Target, a DUF493 domain-containing protein from Flavobacteriales: MDKKGNDFYNKLKESLLETTVFPTDYMYKFIIPNNLEQKQQLNHIFNFEGAVIKTNPSKSGKFISFTILQKEKSADAIIEKYQLVSKIKNVISL

Starting nanobody binder, numbered sequentially: QVQLQESGGGLVQAGGSLRVSCAASGRTYGSEAVAWFRQAPGKEREFLAAMTRLGMEFYGDSVRGRFTISRDYAKNSVDLQLDGLRPEDTAVYYCAAIVIEEYGGTETLDFYWGQGTQVTVSS

Predicted complex (target, then binder):
């Protein structure tokens, strides 16, 4: 994760601590290339915690969005998920 | 519907720099991100970088460290600074608005593309 990514996580954590009571249902949205490898990487990051995962391919089929609803225990848990996802090639975290 | 206009392409020598701009006209409601791609002849469009609504930056592996995405609020544009250019960077550079919308319980993922701007890097 580059330097600007760390500044974002710090700001996100501050906002979550200020506005959110944990545990909370948190909604993630990611966009990745519609490839088996990247889809498997996302599923593995979330599959141990009972997430509800919905996917939507783009019109061309080249990209796919993941909408992931998961109960999160803390702001740090949310940040950790973004950090893990950031390692996926060509991911966009919304 | 979002309308995008790329500018700033041109001819540059290897090792040089260019700045390409993606100006949004009208309203950009529903855009989750603006992204830059490129397409060389005979190749698929390649992801270069994206700027999300919240200001997060994401980069493709091939351009990490050489290209920088930024937002210019005065011009209402998302710009891509292209540094250390090489002949293999020659391509048409496209911006896209990435939109996620929900209609009647159905969610869609749409890319709205600009017309592209040519970048040519001579050896």
């Amino acid at each position: 994760m580059d330097k600007k990514g760390n500044d974002f996580y710090n700001k996100l954590k501050e906002s979550l601590l200020e506005t959110t009571v944990f545990p909370t249902d948190y909604m993630y949205k990611f966009i990745i290339p519609n490839n088996l490898e990247q889809k498997q990487q996302l599923n593995h990051i979330f599959n141990f915690e009972g997430a509800v995962i919905k996917t939507n391919p783009s019109k061309s089929g080249k990209f796919i969005s993941f909408t992931i609803l998961q109960k999160e225990k803390s702001a740090d848990a949310i940040i950790e998920k973004y950090q893990l996802v950031s390692k996926i090639k060509n991911v966009i975290s919304l | 519907q979002v309308q995008l206009q790329e500018s700033g392409g041109g001819l540059v020598q290897a090792g040089g720099s260019l700045r390409v701009s993606c100006a949004a006209s009208g309203r950009t409601y529903g855009s989750e991100a603006v992204a830059w791609f490129r397409q060389a002849p005979g190749k698929e469009r390649e992801f270069l970088a994206a700027m999300t609504r919240l200001g997060m930056e994401f980069y493709g592996d091939s351009v990490r460290g050489r290209f920088t995405i930024s937002r210019d609020y005065a011009k209402n544009s998302v710009d891509l600074q292209l540094d250390g250019l090489r002949p293999e960077d020659t391509a048409v550079y496209y911006c896209a608005a990435i939109v996620i919308e929900e209609y009647g319980g159905t969610e869609t993922l749409d890319f709205y593309w600009g017309q592209g701007t040519q970048v040519t890097v001579s050896s």

All structures and binding effects here are computed predictions, not experimental measurements.

## Candidate 1

Does I98→M/I100→L/L109→Q make a better or a worse binder? In the binder's CDR3 loop, I98 touches target I31, I100 grazes target K29, S65 and L94, and L109 nestles against target P57, S58 and F63–S65.

Prediction: A far worse binder. No reliable pose emerges. Polar glutamine may suit leucine's niche poorly, though any of the mutations could be responsible.

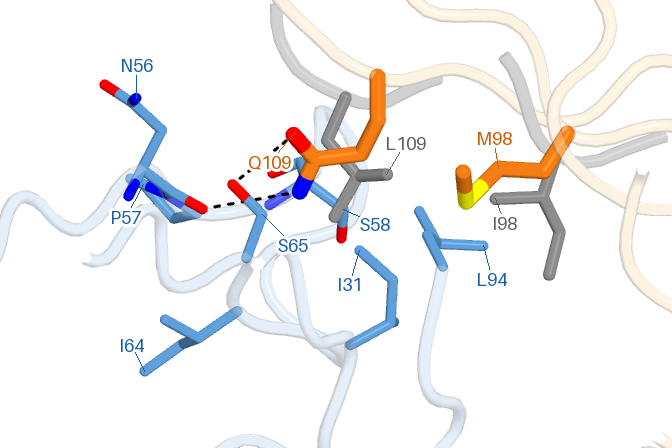
L109→Q and I98→M near target I31, P57 and I64, with old side chains gray, new ones orange and target residues blue. Each close-up shows one of several predicted models, with close polar atoms joined by dashes; some don't hold up in repeat predictions, and the text doesn't count them.

## Candidate 2

Would E57→R/L109→P raise or lower binding? E57, in CDR2, forms a salt bridge with target K4, while L109 occupies its niche beside target F63.

Prediction: Lower it sharply, most likely. R57 puts positive charge beside target K4, and P109 trades target F63 and I64 for I31 and N56. Repulsion and a constrained backbone may both hurt.

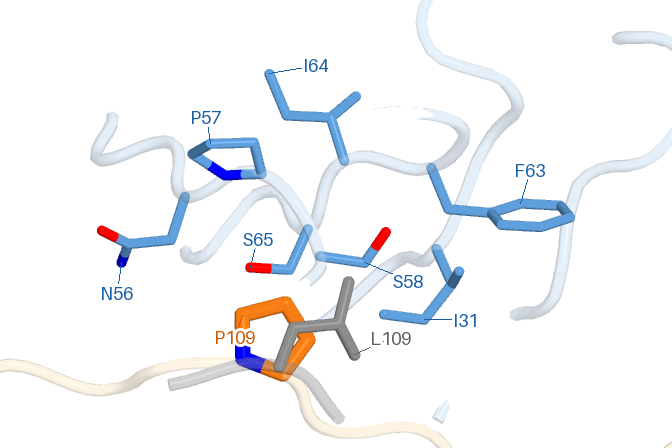
L109→P near target I31, N56 and F63.

## Candidate 3

True or false: A50→G/F58→Y/F111→Y strengthens binding? In CDR2, A50 touches target I92, and F58 target I92 and S93. In CDR3, F111 meets target S58 and F63.

Prediction: False; binding gets much weaker. The binder cannot be placed with confidence. Removing a methyl and adding hydroxyls may disturb nonpolar packing.

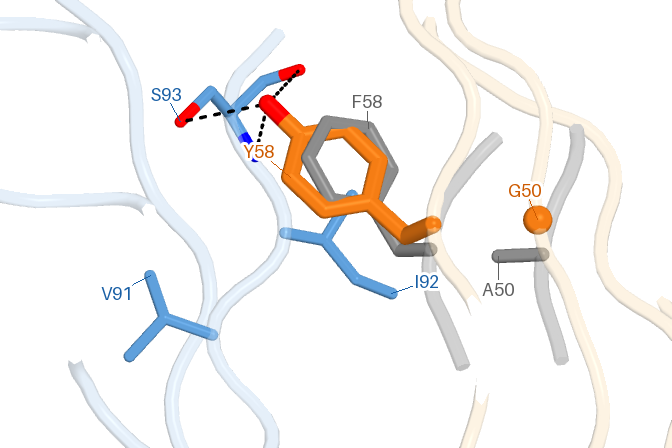
F58→Y and A50→G near target I92 and S93.

## Candidate 4

Does V34→T/T52→L enhance binding? V34, in CDR1, has no lasting target contact, and T52, in CDR2, only brushes target I92–L94.

Prediction: Yes, it enhances binding, and both mutations carry forward. The pose shifts: L52 and F58 meet target F8, Y59 meets target K4, and framework F47 makes a backbone hydrogen bond to target N90. Covering the aromatic ring plausibly outweighs the losses, which include E57's salt bridge, although neither mutation is tested alone.

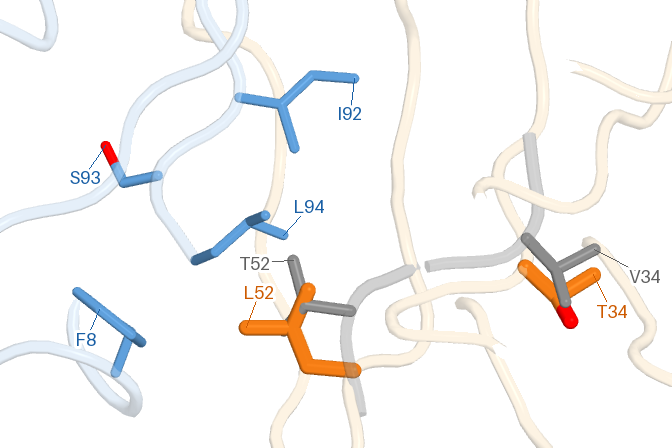
T52→L and V34→T with target F8, I92 and L94.

## Candidate 5

Is the binder better or worse with F58→A/Y59→T/I100→V? F58 lies against target F8, I92 and S93, Y59 against target K4, and I100 skims target K29 and L94.

Prediction: Far worse than the best design so far. A58 and T59 lose contact, L52 leaves target F8, and V100 only grazes target L94. The smaller side chains probably leave CDR2 underpacked.

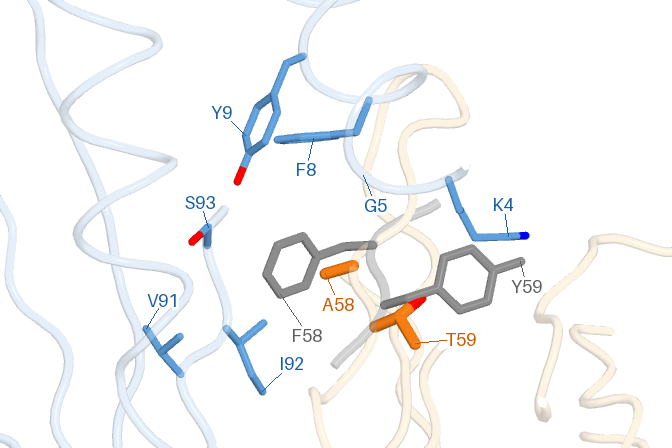
F58→A and Y59→T near target K4, F8 and I92.

## Candidate 6

Should L52→F/F58→D/T108→S raise or lower binding? L52 and F58 share target F8, and T108, in CDR3, brushes target N56.

Prediction: Lower it greatly. F52 settles on target I92–L94, D58 hydrogen-bonds to the backbone of target S93, and S108 changes little. Both CDR2 positions abandon target F8, which may explain the drop.

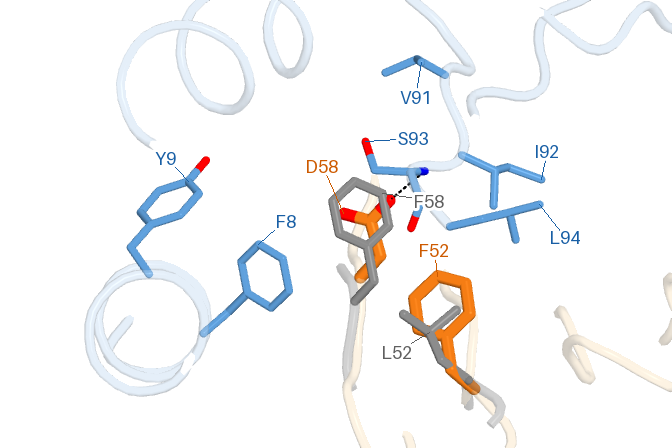
F58→D and L52→F near target F8, I92 and S93.

## Candidate 7

True or false: Y59→K/F111→Y strengthens binding? Y59 rests on target K4, and F111 on target I31 and F63.

Prediction: False; binding weakens considerably. These contacts persist, but K59 faces a like charge and Y111 brings a hydroxyl to a nonpolar patch. Either could be costly.

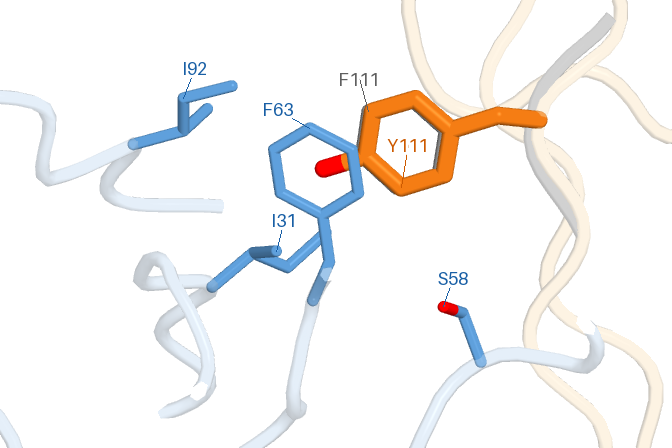
F111→Y near target I31 and F63.

## Candidate 8

Does E32→S/L109→F/F111→M enhance binding? E32, in CDR1, grazes target L94. L109 contacts target S58, I64 and S65, and F111 target I31 and F63.

Prediction: No, binding is about the same, and the mutations are not kept. F109 spreads onto target I31, N56, P57 and F63, retaining a backbone hydrogen bond with target K59. M111 loses target I31, and S32 remains marginal. Gains and losses may cancel.

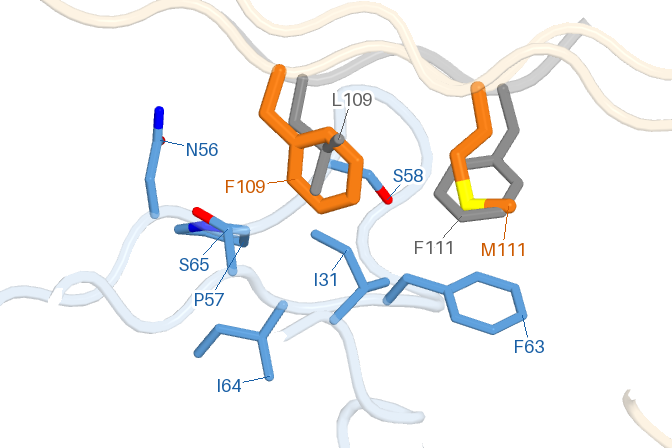
L109→F and F111→M near target I31, P57 and F63.

## Candidate 9

Does L52→H/E57→V/D110→N give a better or a worse binder? L52 touches target F8, E57 skims target K4 and F8, and D110, in CDR3, adjoins target K59.

Prediction: A much worse binder, without a dependable pose. Histidine may replace leucine's hydrophobic contact poorly, and removing acids near target lysines could add to the cost.

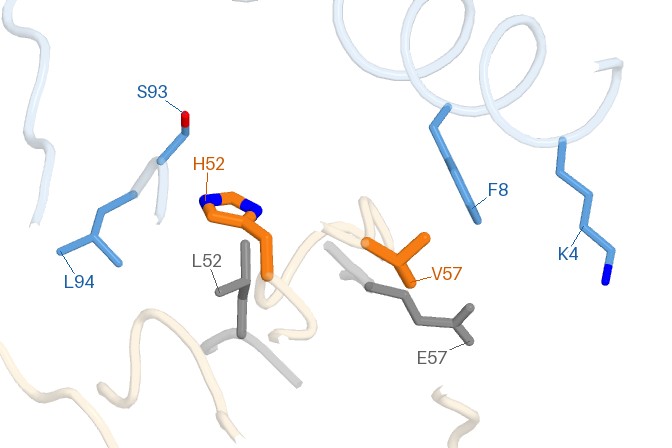
L52→H and E57→V near target K4 and F8.

## Candidate 10

Would E57→Y/F58→V/I100→D raise or lower binding? F58 covers target F8, I92 and S93. E57 lightly touches target K4 and F8, and I100 target K29 and L94.

Prediction: Lower it substantially, most likely. The pose is too uncertain for contacts to explain why.

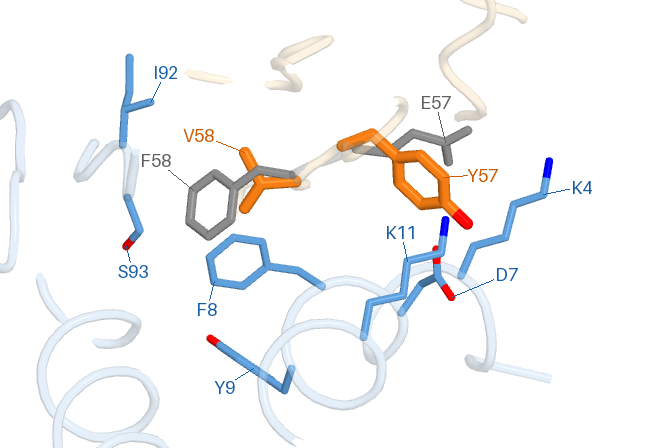
F58→V and E57→Y, laid onto the earlier design's pose, near target K4, F8 and I92.

## Candidate 11

True or false: Y29→S/F58→N/E102→Y strengthens binding? F58 sits against target F8, I92 and S93, whereas Y29 in CDR1 and E102 in CDR3 lack stable contacts.

Prediction: True, binding improves, making this the best design so far. N58 hydrogen-bonds to the backbone of target S93, Y102 grazes target K29, and S29 stays free. E107 gains contact with target N56, and I98 with target I92. A neutral amide may suit this backbone site, but D58 bonded there too in a poorer design, so the bond alone cannot take the credit.

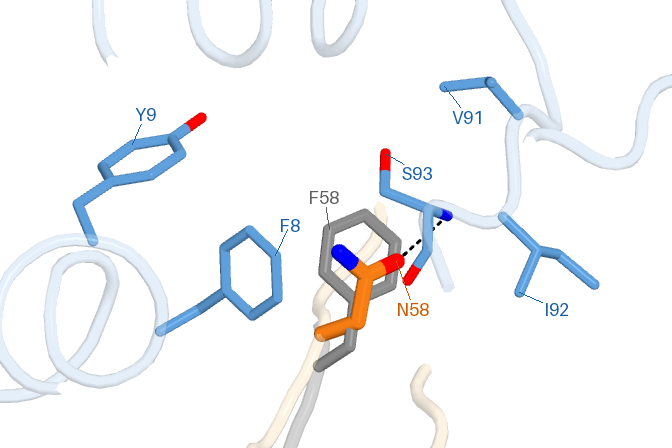
F58→N near target F8, I92 and S93.

## Candidate 12

Does M56→T/Y103→I/D110→E enhance binding? M56, in CDR2, touches target F8 and K11, D110 touches target K59, and Y103, in CDR3, has no regular partner.

Prediction: No, binding is essentially unaltered, and the mutations are dropped. E110 forms a salt bridge with target K59, perhaps offset by T56 losing target K11. I103 stays unengaged.

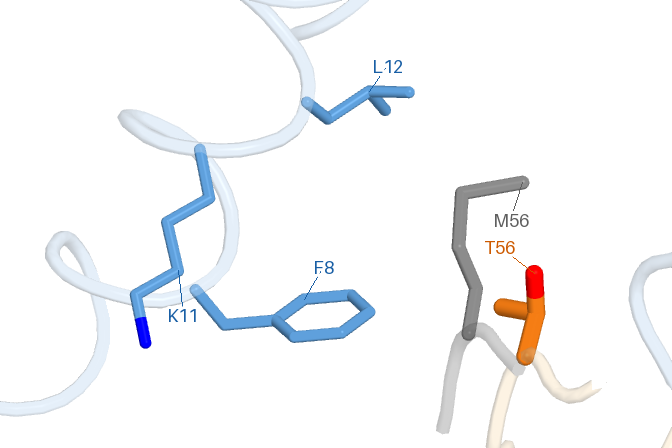
M56→T near target F8 and K11.

## Candidate 13

Is the binder better or worse with E32→T/L54→G? Neither E32 nor CDR2's L54 now holds a steady contact.

Prediction: Neither; it stays comparable and is not adopted. T32 reaches target L94 and G54 remains free, while packing on target I92 and N56 lessens, possibly an even trade.

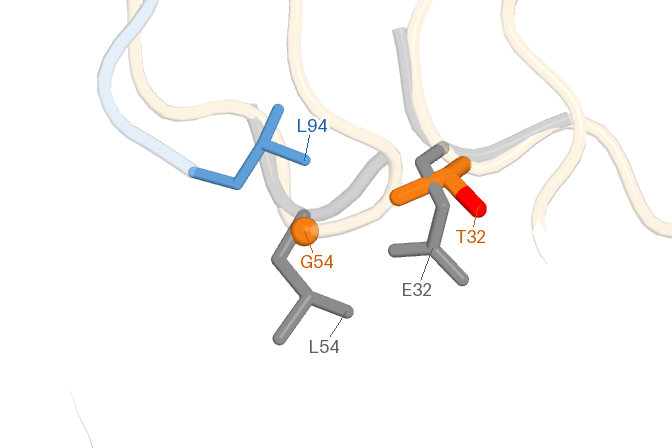
E32→T and L54→G with target L94.

## Candidate 14

Would N58→L/Y102→F/F111→N raise or lower binding? N58 bonds to target S93, Y102 brushes target K29, and F111 covers target I31 and F63.

Prediction: Lower it steeply, leaving no trustworthy pose. Leucine's side chain cannot hydrogen-bond, and asparagine is a poor substitute for a hydrophobic ring, so both changes are suspects.

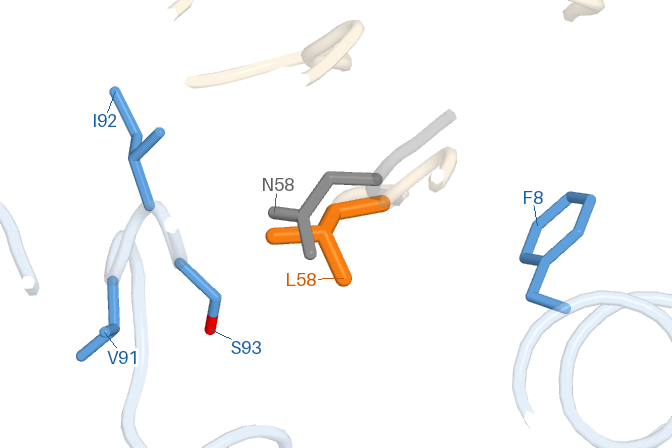
N58→L near target I92 and S93.

## Candidate 15

True or false: Y103→I/T106→E strengthens binding? Neither CDR3 residue consistently meets the target.

Prediction: False; binding is essentially unchanged, probably because the replacements also stay out of contact. Neither is kept.

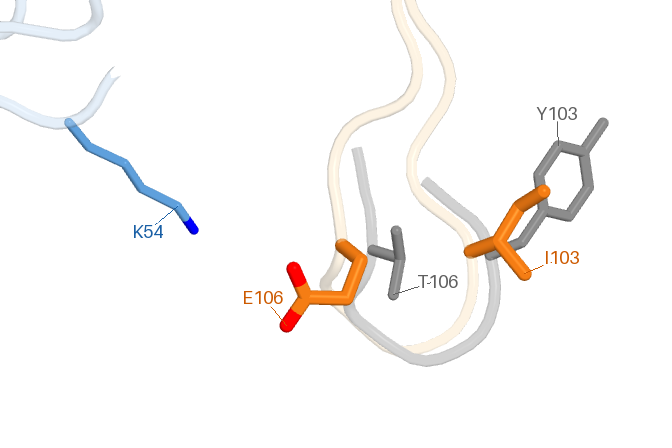
T106→E and Y103→I with target K54.

## Candidate 16

Does G30→S/M56→T enhance binding? G30, in CDR1, lies off the interface, and M56 spans target F8 and K11.

Prediction: No, binding stays similar, and the best design so far stands. S30 remains free and T56 retains only target F8, suggesting that methionine's reach is dispensable.

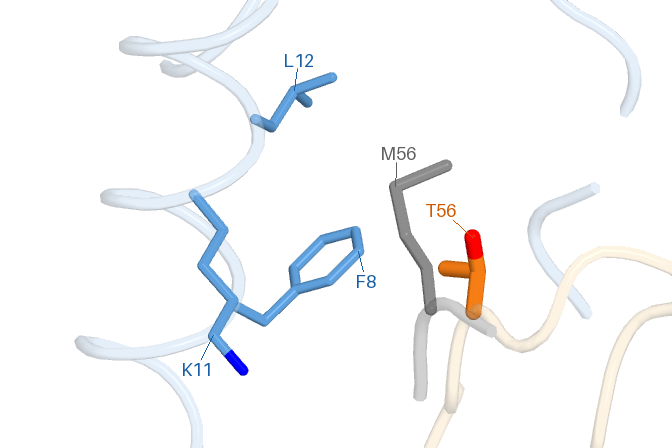
M56→T beside target F8, K11 and L12.

## Candidate 17

Does S31→I/G55→D/M56→I make a better or a worse binder? S31, in CDR1, is unengaged, G55's backbone hydrogen-bonds to target K11, and M56 touches target F8 and K11.

Prediction: Neither; it stays comparable and is set aside. The binder's I31 and D55 find no steady partner, while I56 keeps target F8. Contact with target K11 appears optional.

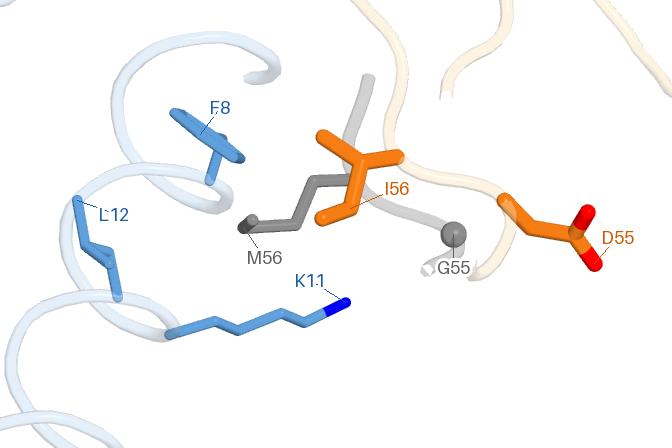
M56→I and G55→D near target F8 and K11.

## What the predictions favor

The best design overall is candidate 11, carrying Y29→S/V34→T/T52→L/F58→N/E102→Y. It has a confidently modelled interface and is predicted to bind far better than the start.

Final sequence: QVQLQESGGGLVQAGGSLRVSCAASGRTSGSEATAWFRQAPGKEREFLAAMLRLGMENYGDSVRGRFTISRDYAKNSVDLQLDGLRPEDTAVYYCAAIVIEYYGGTETLDFYWGQGTQVTVSS

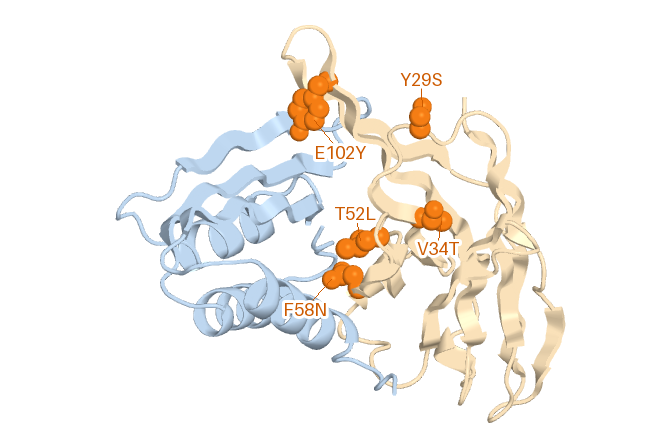
The final complex, with the target pale blue, the binder pale orange and mutated side chains as orange spheres.

In CDR2, the predictions favor hydrophobic L52 against target F8 and L94, and a neutral hydrogen-bonding N58 at target S93. Position 56 keeps its contact with target F8 as methionine, threonine or isoleucine.

In CDR3, they favor hydrophobic side chains at 109 and 111, around target S58, F63 and I31. Acidic E107 pairs with target K29, while framework F37 and W113 meet target F63 and F47 covers target N90–I92, though no mutation tests these residues.

The predictions discourage positive charge at 57 or 59 near target K4, polar replacements at 52, 109 or 111, proline at 109, and shrinking 58 and 59 together. Each warning is inferred from mutations made in combination.